The starting design is a 69-residue minibinder that lays its second helix across a largely helical face of a DUF86 domain-containing protein from Methanomicrobiales, with its first and third helices touching either side.

Target sequence: MKTPRSTLDYLDDILDAAGKIEIFTRGMSYEEFSGDDKTIYAVTRALEVIGEATKCIPHQVRERYPSLPWSEMAGMRDKLIHAYFGINRAIIWRTIRDDIPPLRSAVQCLLGDLAAEETGD

Starting binder: GDEEVEALYQKEYKKALAEAKAAAKAEGQASSLIRLYVRWVLQAKFEKMYKNGEISKEELDKLYDRFAQ

A model of the two together, with the target as the first chain:
């Protein structure tokens, strides 16, 4: 049996959370999103999961993929909690619509690379 | 004033953009993440400056409005 939680598991958590954000907001306009507190809370929680999982990714892995903003990903929860009370809902919307899809694609490629390396061991 | 806020934004934007471009070259990949990288780095930087008392709430709000553009 492998150890309980590996780097691959944490990367899967990031992908799952990013996928949920896309599902939760699919088909919504900004007007619908900005007036839907339930969806905003769900999206906020998914972003927190990304931050929590990122904190568990070893620095050695992060250094291999410098185009991802690892520090900012890991700090997502703290930034969202403080900024949530004052943050512009339009900025949150742009983040989830413009930034989450390319983030998800990049993490998916990274997970594939590391999974192939683990099998080759 | 507004001129000082814009100068701060431009300074940090150019720095973040240079970092994002260097990272993309180091990975040897197309730069699909540059906008995300820059936006998230700037947001984190300005939130930290506000938390540390280096900028006011009004200045932070102006910087956030700059993001929307």
């Amino acid at each position: 049996m492998k150890t309980p939680r590996s780097t691959l598991d944490y990367l899967d958590d990031i992908l799952d959370a990013a996928g949920k954000i896309e599902i939760f907001t699919r088909g919504m306009s900004y007007e619908e999103f900005s007036g839907d507190d339930k969806t905003i809370y769900a999206v906020t929680r998914a972003l927190e999961v990304i931050g929590e999982a990122t904190k568990c990714i070893p620095h050695q892995v992060r250094e291999r993929y410098p185009s991802l903003p690892w520090s900012e990903m890991a700090g997502m929860r703290d930034k969202l909690i403080h900024a949530y009370f004052g943050i512009n809902r339009a900025i949150i919307w742009r983040t989830i619509r413009d930034d989450i899809p390319p983030l998800r694609s990049a993490v998916q490629c990274l997970l594939g690379d590391l999974a192939a390396e683990e099998t080759g061991d | 004033g507004d001129e000082e806020v814009e100068a701060l934004y431009q300074k940090e934007y150019k720095k973040a953009l240079a970092e994002a471009k260097a990272a993309a070259k180091a990975e040897g990949q197309a730069s699909s993440l540059i906008r995300l990288y820059v936006r998230w780095v700037l947001q984190a930087k300005f939130e930290k400056m506000y938390k540390n008392g280096e900028i006011s709430k009004e200045e932070l709000d102006k910087l956030y409005d700059r993001f929307a553009q």

On binder helix 2, L33, L36, Y37 and W40 cover a mostly nonpolar target patch that includes L68, P69, M73, M76 and L103, while binder R39 pairs with target D99. Helix 1 meets the target's Y65–S67 loop, and helix 3 reaches its I91 and R94. All structures are computer models, and effects on binding are predicted from them, not measured. Each variant carries substitutions in the parent, the best binder so far.

The first variant combines A23->I, E27->A and E47->D, and is more likely to bind, by the model. On helix 1, I23 adds target S67 to its contact with P66. A27 gives up hydrogen bonds to S67, but the binder's loop residue Q29 now bonds to the backbone of target R64 and S67. On helix 2, the shortened acid moves from target K79 to H82. Trimming E27 may make room for Q29, though no single substitution can be credited. All three are carried forward.

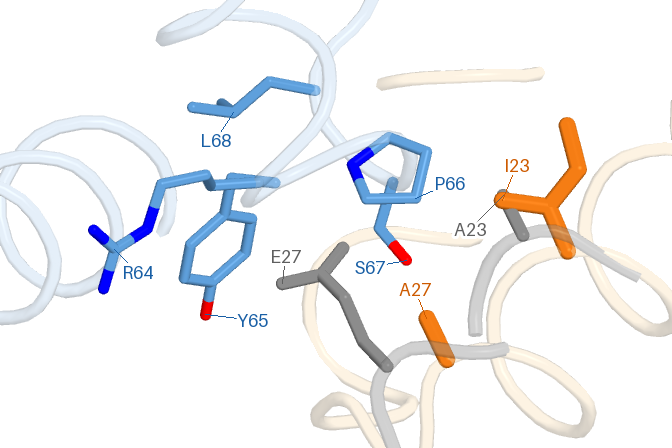
E27->A and A23->I beside target R64 to L68, with old side chains gray, new ones orange and target residues blue. In every panel, a dashed line is a polar contact in that particular model; only those that persist from model to model count as bonds in the text.

With R39->N, on helix 2, the model finds binding less likely. Arginine forms a salt bridge with target D99, despite lying near the positive R94, whereas asparagine hardly reaches either. The ion pair seems worth more than relief from repulsion, and R39 stays.

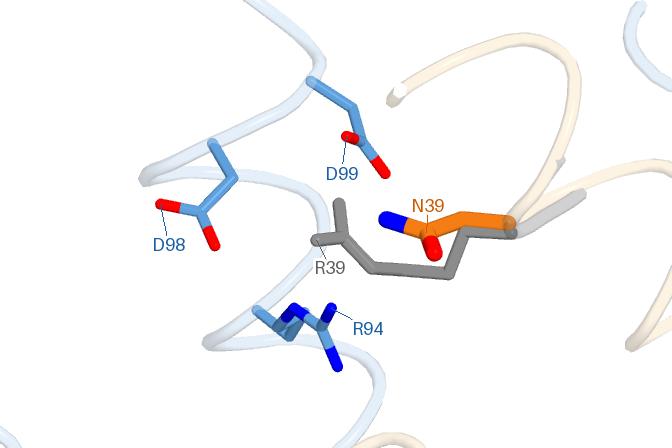
R39->N near target R94, D98 and D99.

W40->Y, Y64->M and A68->L together make predicted binding far less likely. In the parent, W40 lies against target P69, M73 and M76 and hydrogen-bonds to D99. On helix 3, Y64 touches target H82 and I91, and the A68 backbone bonds to target R94. The variant cannot be placed reliably, so its contacts are unknown, and the loss cannot be divided among the substitutions.

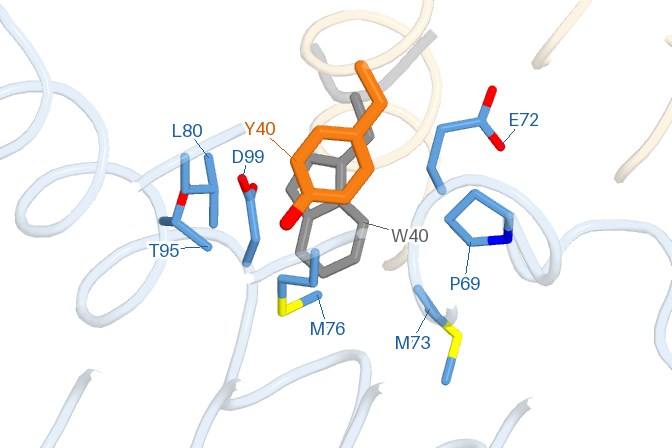
W40->Y among target P69, M73, M76 and D99.

Q29->M, in the loop before helix 2, is far less likely to bind, by the model. The glutamine amide hydrogen-bonds to the target backbone at R64 and S67 and to the S67 side chain. Methionine is similar in length but has no amide, which may be why no dependable bound arrangement emerges.

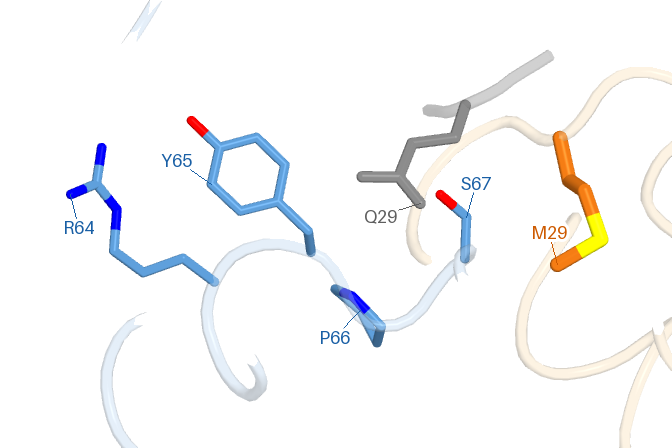
Q29->M beside target R64, Y65, P66 and S67.

Q43->I, on helix 2, raises the modelled likelihood of binding. Glutamine hydrogen-bonds to target K79, while isoleucine rests against target M76 and I91. Binder W40, V41 and D47 also pick up contacts with target I100, E72 and K79, respectively. Extending the hydrophobic patch plausibly outweighs a hydrogen bond to a flexible lysine. This variant becomes the parent.

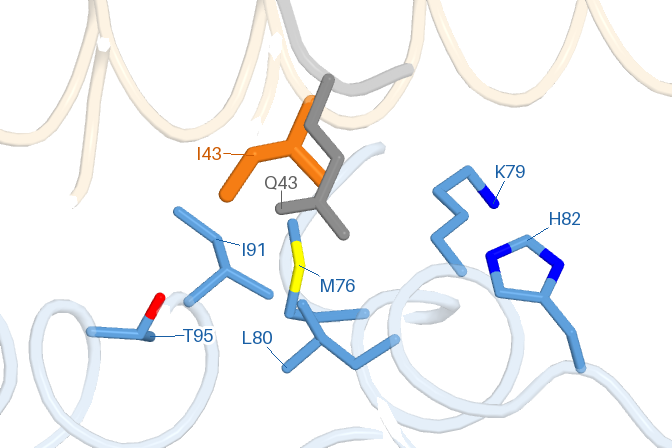
Q43->I near target M76, K79, L80 and I91.

Y50->H leaves the design about as likely to bind, by the model. The tyrosine, far along helix 2, leans on target H82, which the smaller histidine only grazes. That contact appears to matter little, and the parent is kept.

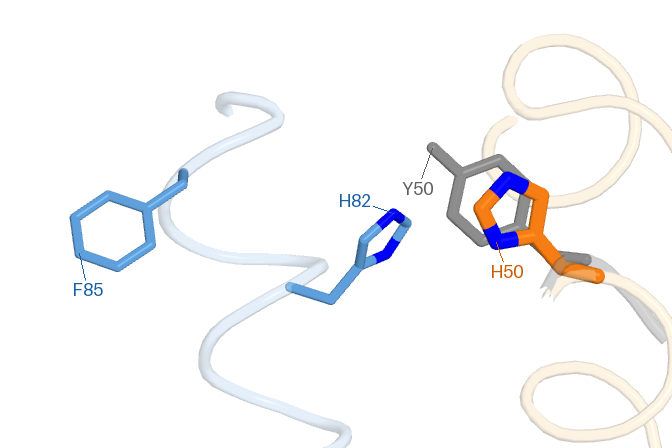
Y50->H with target H82 and F85.

The L36->F variant is predicted to be far less likely to bind. Leucine fits against target P69, D99 and L103. Phenylalanine also reaches target L68, M73 and M76, but binder W40 loses M73 and D99 and shifts toward target K79 and L80. The larger ring seems to crowd its neighbor on helix 2, so extra contacts at one position can come at another's expense.

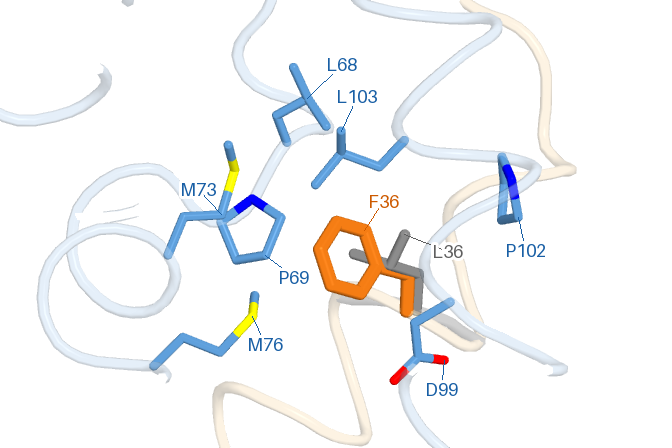
L36->F among target P69, M73, M76, D99 and L103.

Combining A24->K, S32->W and Y37->L makes binding far less likely in the model. In the parent, A24 on helix 1 and S32 on helix 2 only skim target S67 and P102, respectively, and Y37 lies against target P69. Added bulk or the lost aromatic ring could be responsible, but there is no trustworthy structure of the new complex to decide.

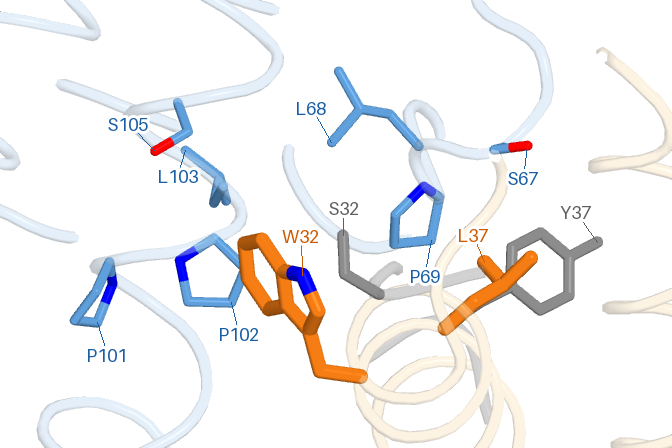
S32->W and Y37->L, laid onto the parent's pose, near target S67, P69 and P102.

W40->L is far less likely to bind, by the model. Tryptophan spans target P69, E72, M73, M76, T95, I100 and L103 and hydrogen-bonds to D99. Leucine keeps only E72 and M76, and binder R39 loses a salt bridge to target D98, although binder R35 gains one. Hydrophobicity alone apparently cannot replace the broad indole ring.

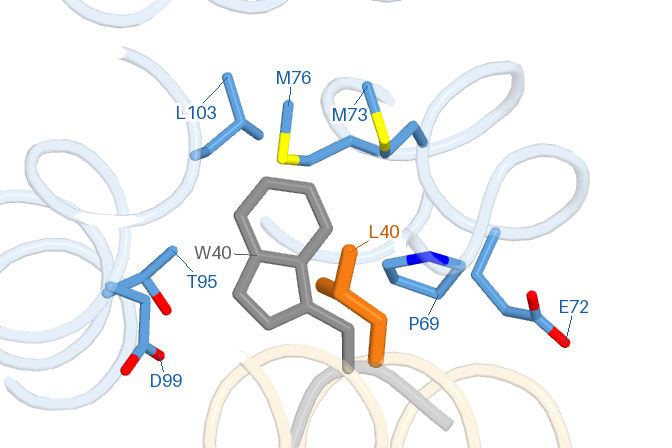
W40->L among target P69, E72, M73, M76 and D99.

For Q29->S, L36->H and Y37->H together, the model judges binding far less likely. Serine is probably too short for glutamine's bonds to target R64 and S67, and the histidines put polar rings where leucine and tyrosine cover target P69. Any of these could contribute, and the binder's placement is too uncertain to separate them.

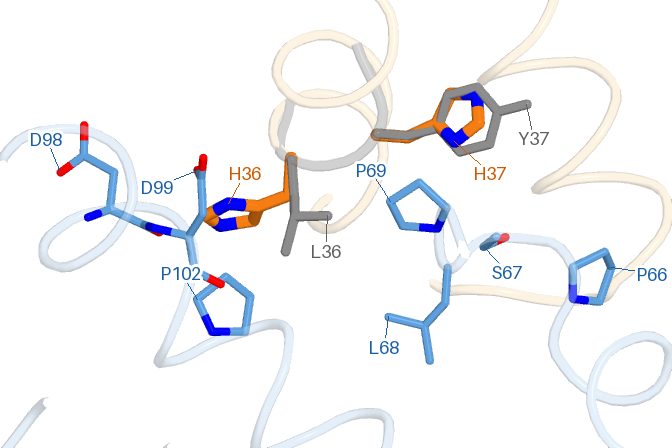
L36->H and Y37->H, laid onto the parent's pose, near target L68, P69 and D99.

After D47->S, predicted binding is about as likely as before. Both side chains touch target K79 from helix 2, suggesting that a negative charge is dispensable here. The parent retains D47.

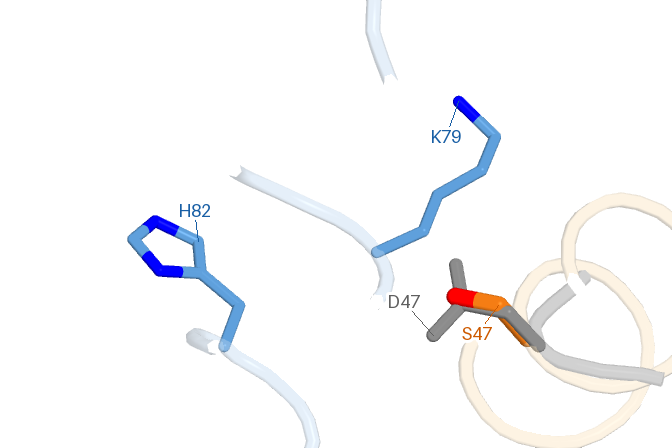
D47->S beside target K79 and H82.

W40->H makes the design far less likely to bind, by the model, which cannot settle on a complex. Histidine retains a ring nitrogen that could donate a hydrogen bond, but it is probably too small and polar to cover target M73, M76 and I100 as tryptophan does.

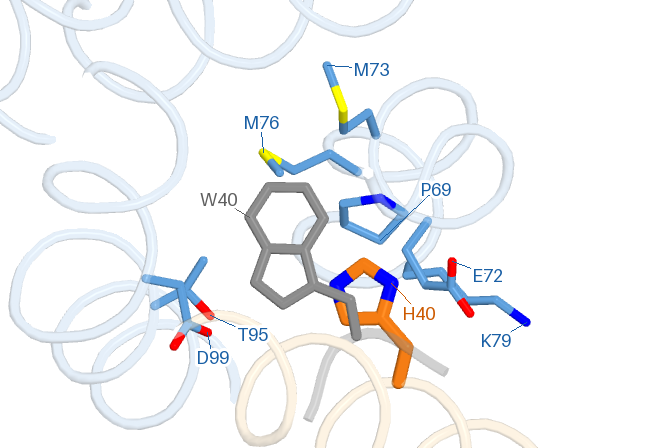
W40->H among target P69, M73, M76 and D99.

F67->I, on helix 3, is more likely to bind, according to the model. Both residues contact target I91, so the local contact does not explain the gain. Elsewhere, binder D61 gains a backbone hydrogen bond to target N88, and binder Y64 meets target H82. The smaller side chain may let the helix seat better. This variant is the new parent.

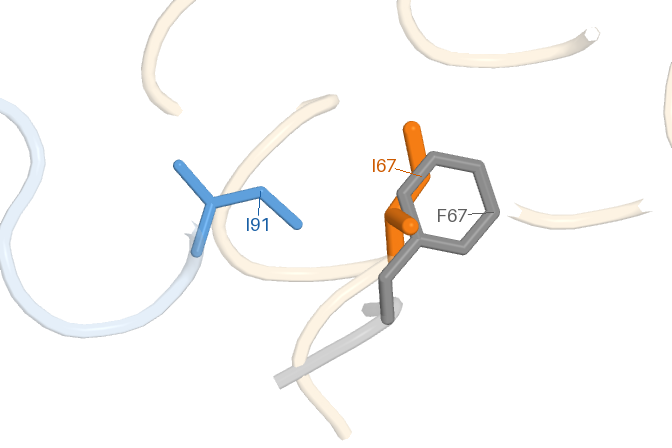
F67->I next to target I91.

Q29->T, A44->Y and D65->Y jointly lower the modelled likelihood of binding. Threonine keeps a hydrogen bond to target S67 but loses those to the loop's backbone. Y44, on helix 2, touches target E72 and K79 just as alanine does, while Y65, on helix 3, gives up aspartate's hydrogen bond to target N88. The contacts just gained by binder D61 and Y64 also vanish. Lost hydrogen bonds at both ends may outweigh gains such as a salt bridge between binder D47 and target K79.

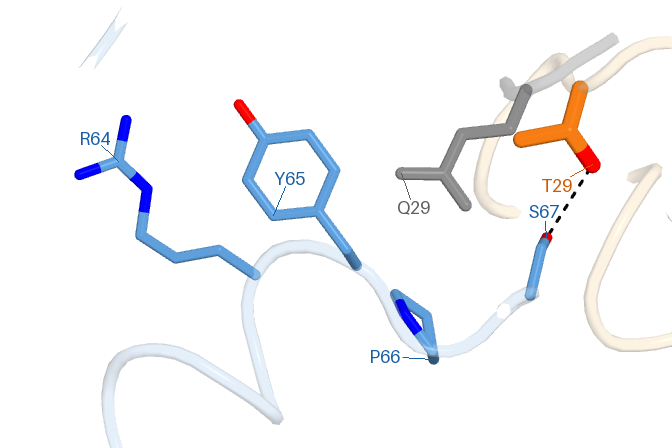
Q29->T beside target R64, Y65, P66 and S67.

With I43->W, the design is about as likely to bind as its parent, by the model. Tryptophan keeps isoleucine's contacts with target M76, L80 and I91 and adds K79 and T95. However, binder W40 loses target E72, binder Y64 its bond to the K79 backbone, and binder A68 its contact with I91. Gains and losses seem to cancel, and I43 stays.

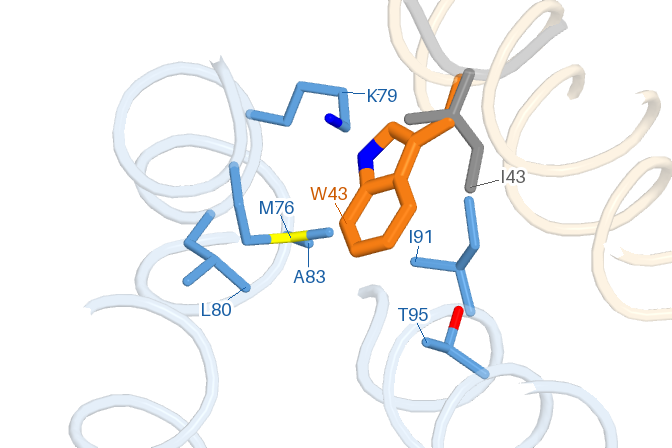
I43->W among target M76, K79, L80, I91 and T95.

A variant carrying Q29->W, K57->Y and A68->F is far less likely to bind in the model. It removes the amide that holds target R64 and S67. On helix 3, it replaces a lysine that scarcely meets the target and puts a large ring where alanine sits against target A90 and I91. Lost bonds and crowding are both plausible, but no reliable complex shows either.

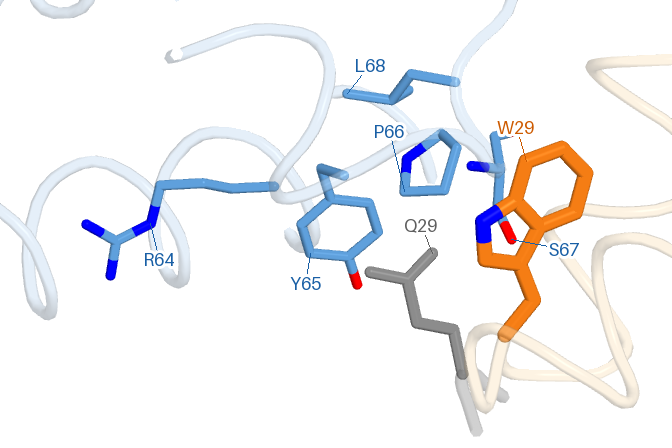
Q29->W, laid onto the parent's pose, beside target R64 to L68.

W40->R leaves predicted binding far less likely. Arginine could in principle pair with target D99, but it would bring a charge among the methionines that tryptophan covers. This reading rests on chemistry alone, since the variant's position on the target is unresolved.

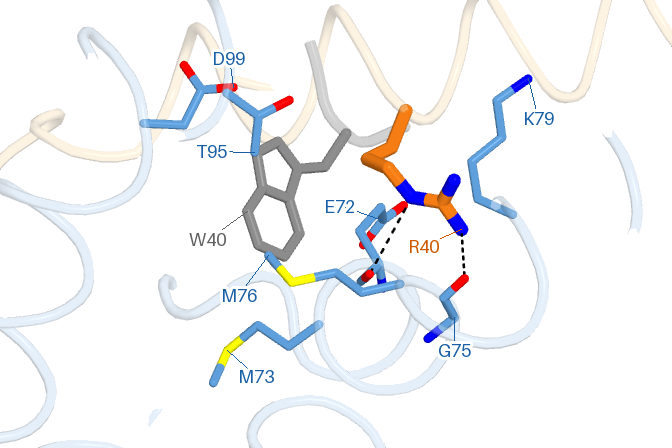
W40->R among target E72, M73, M76 and D99.

The best design overall is the F67->I variant, which also carries A23->I, E27->A, Q43->I and E47->D. By the model, it is far more likely to bind than the starting design, and its interface is predicted with confidence.

Final binder: GDEEVEALYQKEYKKALAEAKAIAKAAGQASSLIRLYVRWVLIAKFDKMYKNGEISKEELDKLYDRIAQ

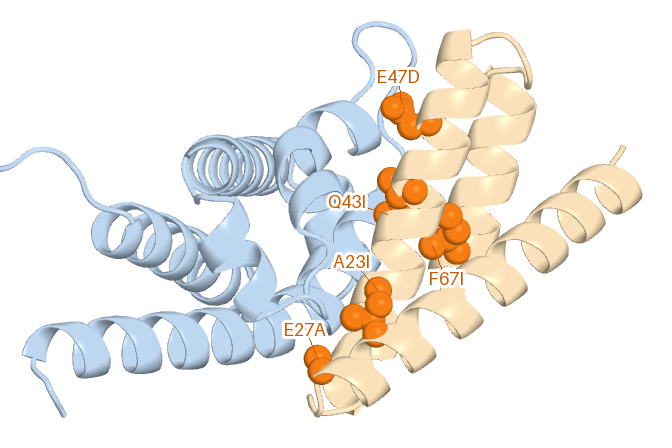
The final complex, with the target pale blue, the binder pale orange and side chains that differ from the start as orange spheres.

Against this target, the predictions favor a hydrophobic center on binder helix 2, flanked by polar contacts. Position 40 wants tryptophan, which covers the patch around target M73 and M76 while bonding to D99. Beside it, leucine suits position 36, and a nonpolar side chain, isoleucine or tryptophan, suits 43. Glutamine at 29 holds the backbone of the target's R64–S67 stretch, and arginine at 39 pairs with target D98 and D99. On helix 3, isoleucine is preferred to phenylalanine at 67. Binder I23 and A27 are supported only as part of a group, while positions 47 and 50 tolerate the smaller residues tried.

The predictions disfavor replacing the binder's W40, crowding it with phenylalanine at 36, removing the amide at 29 or giving up the long, positive side chain at 39.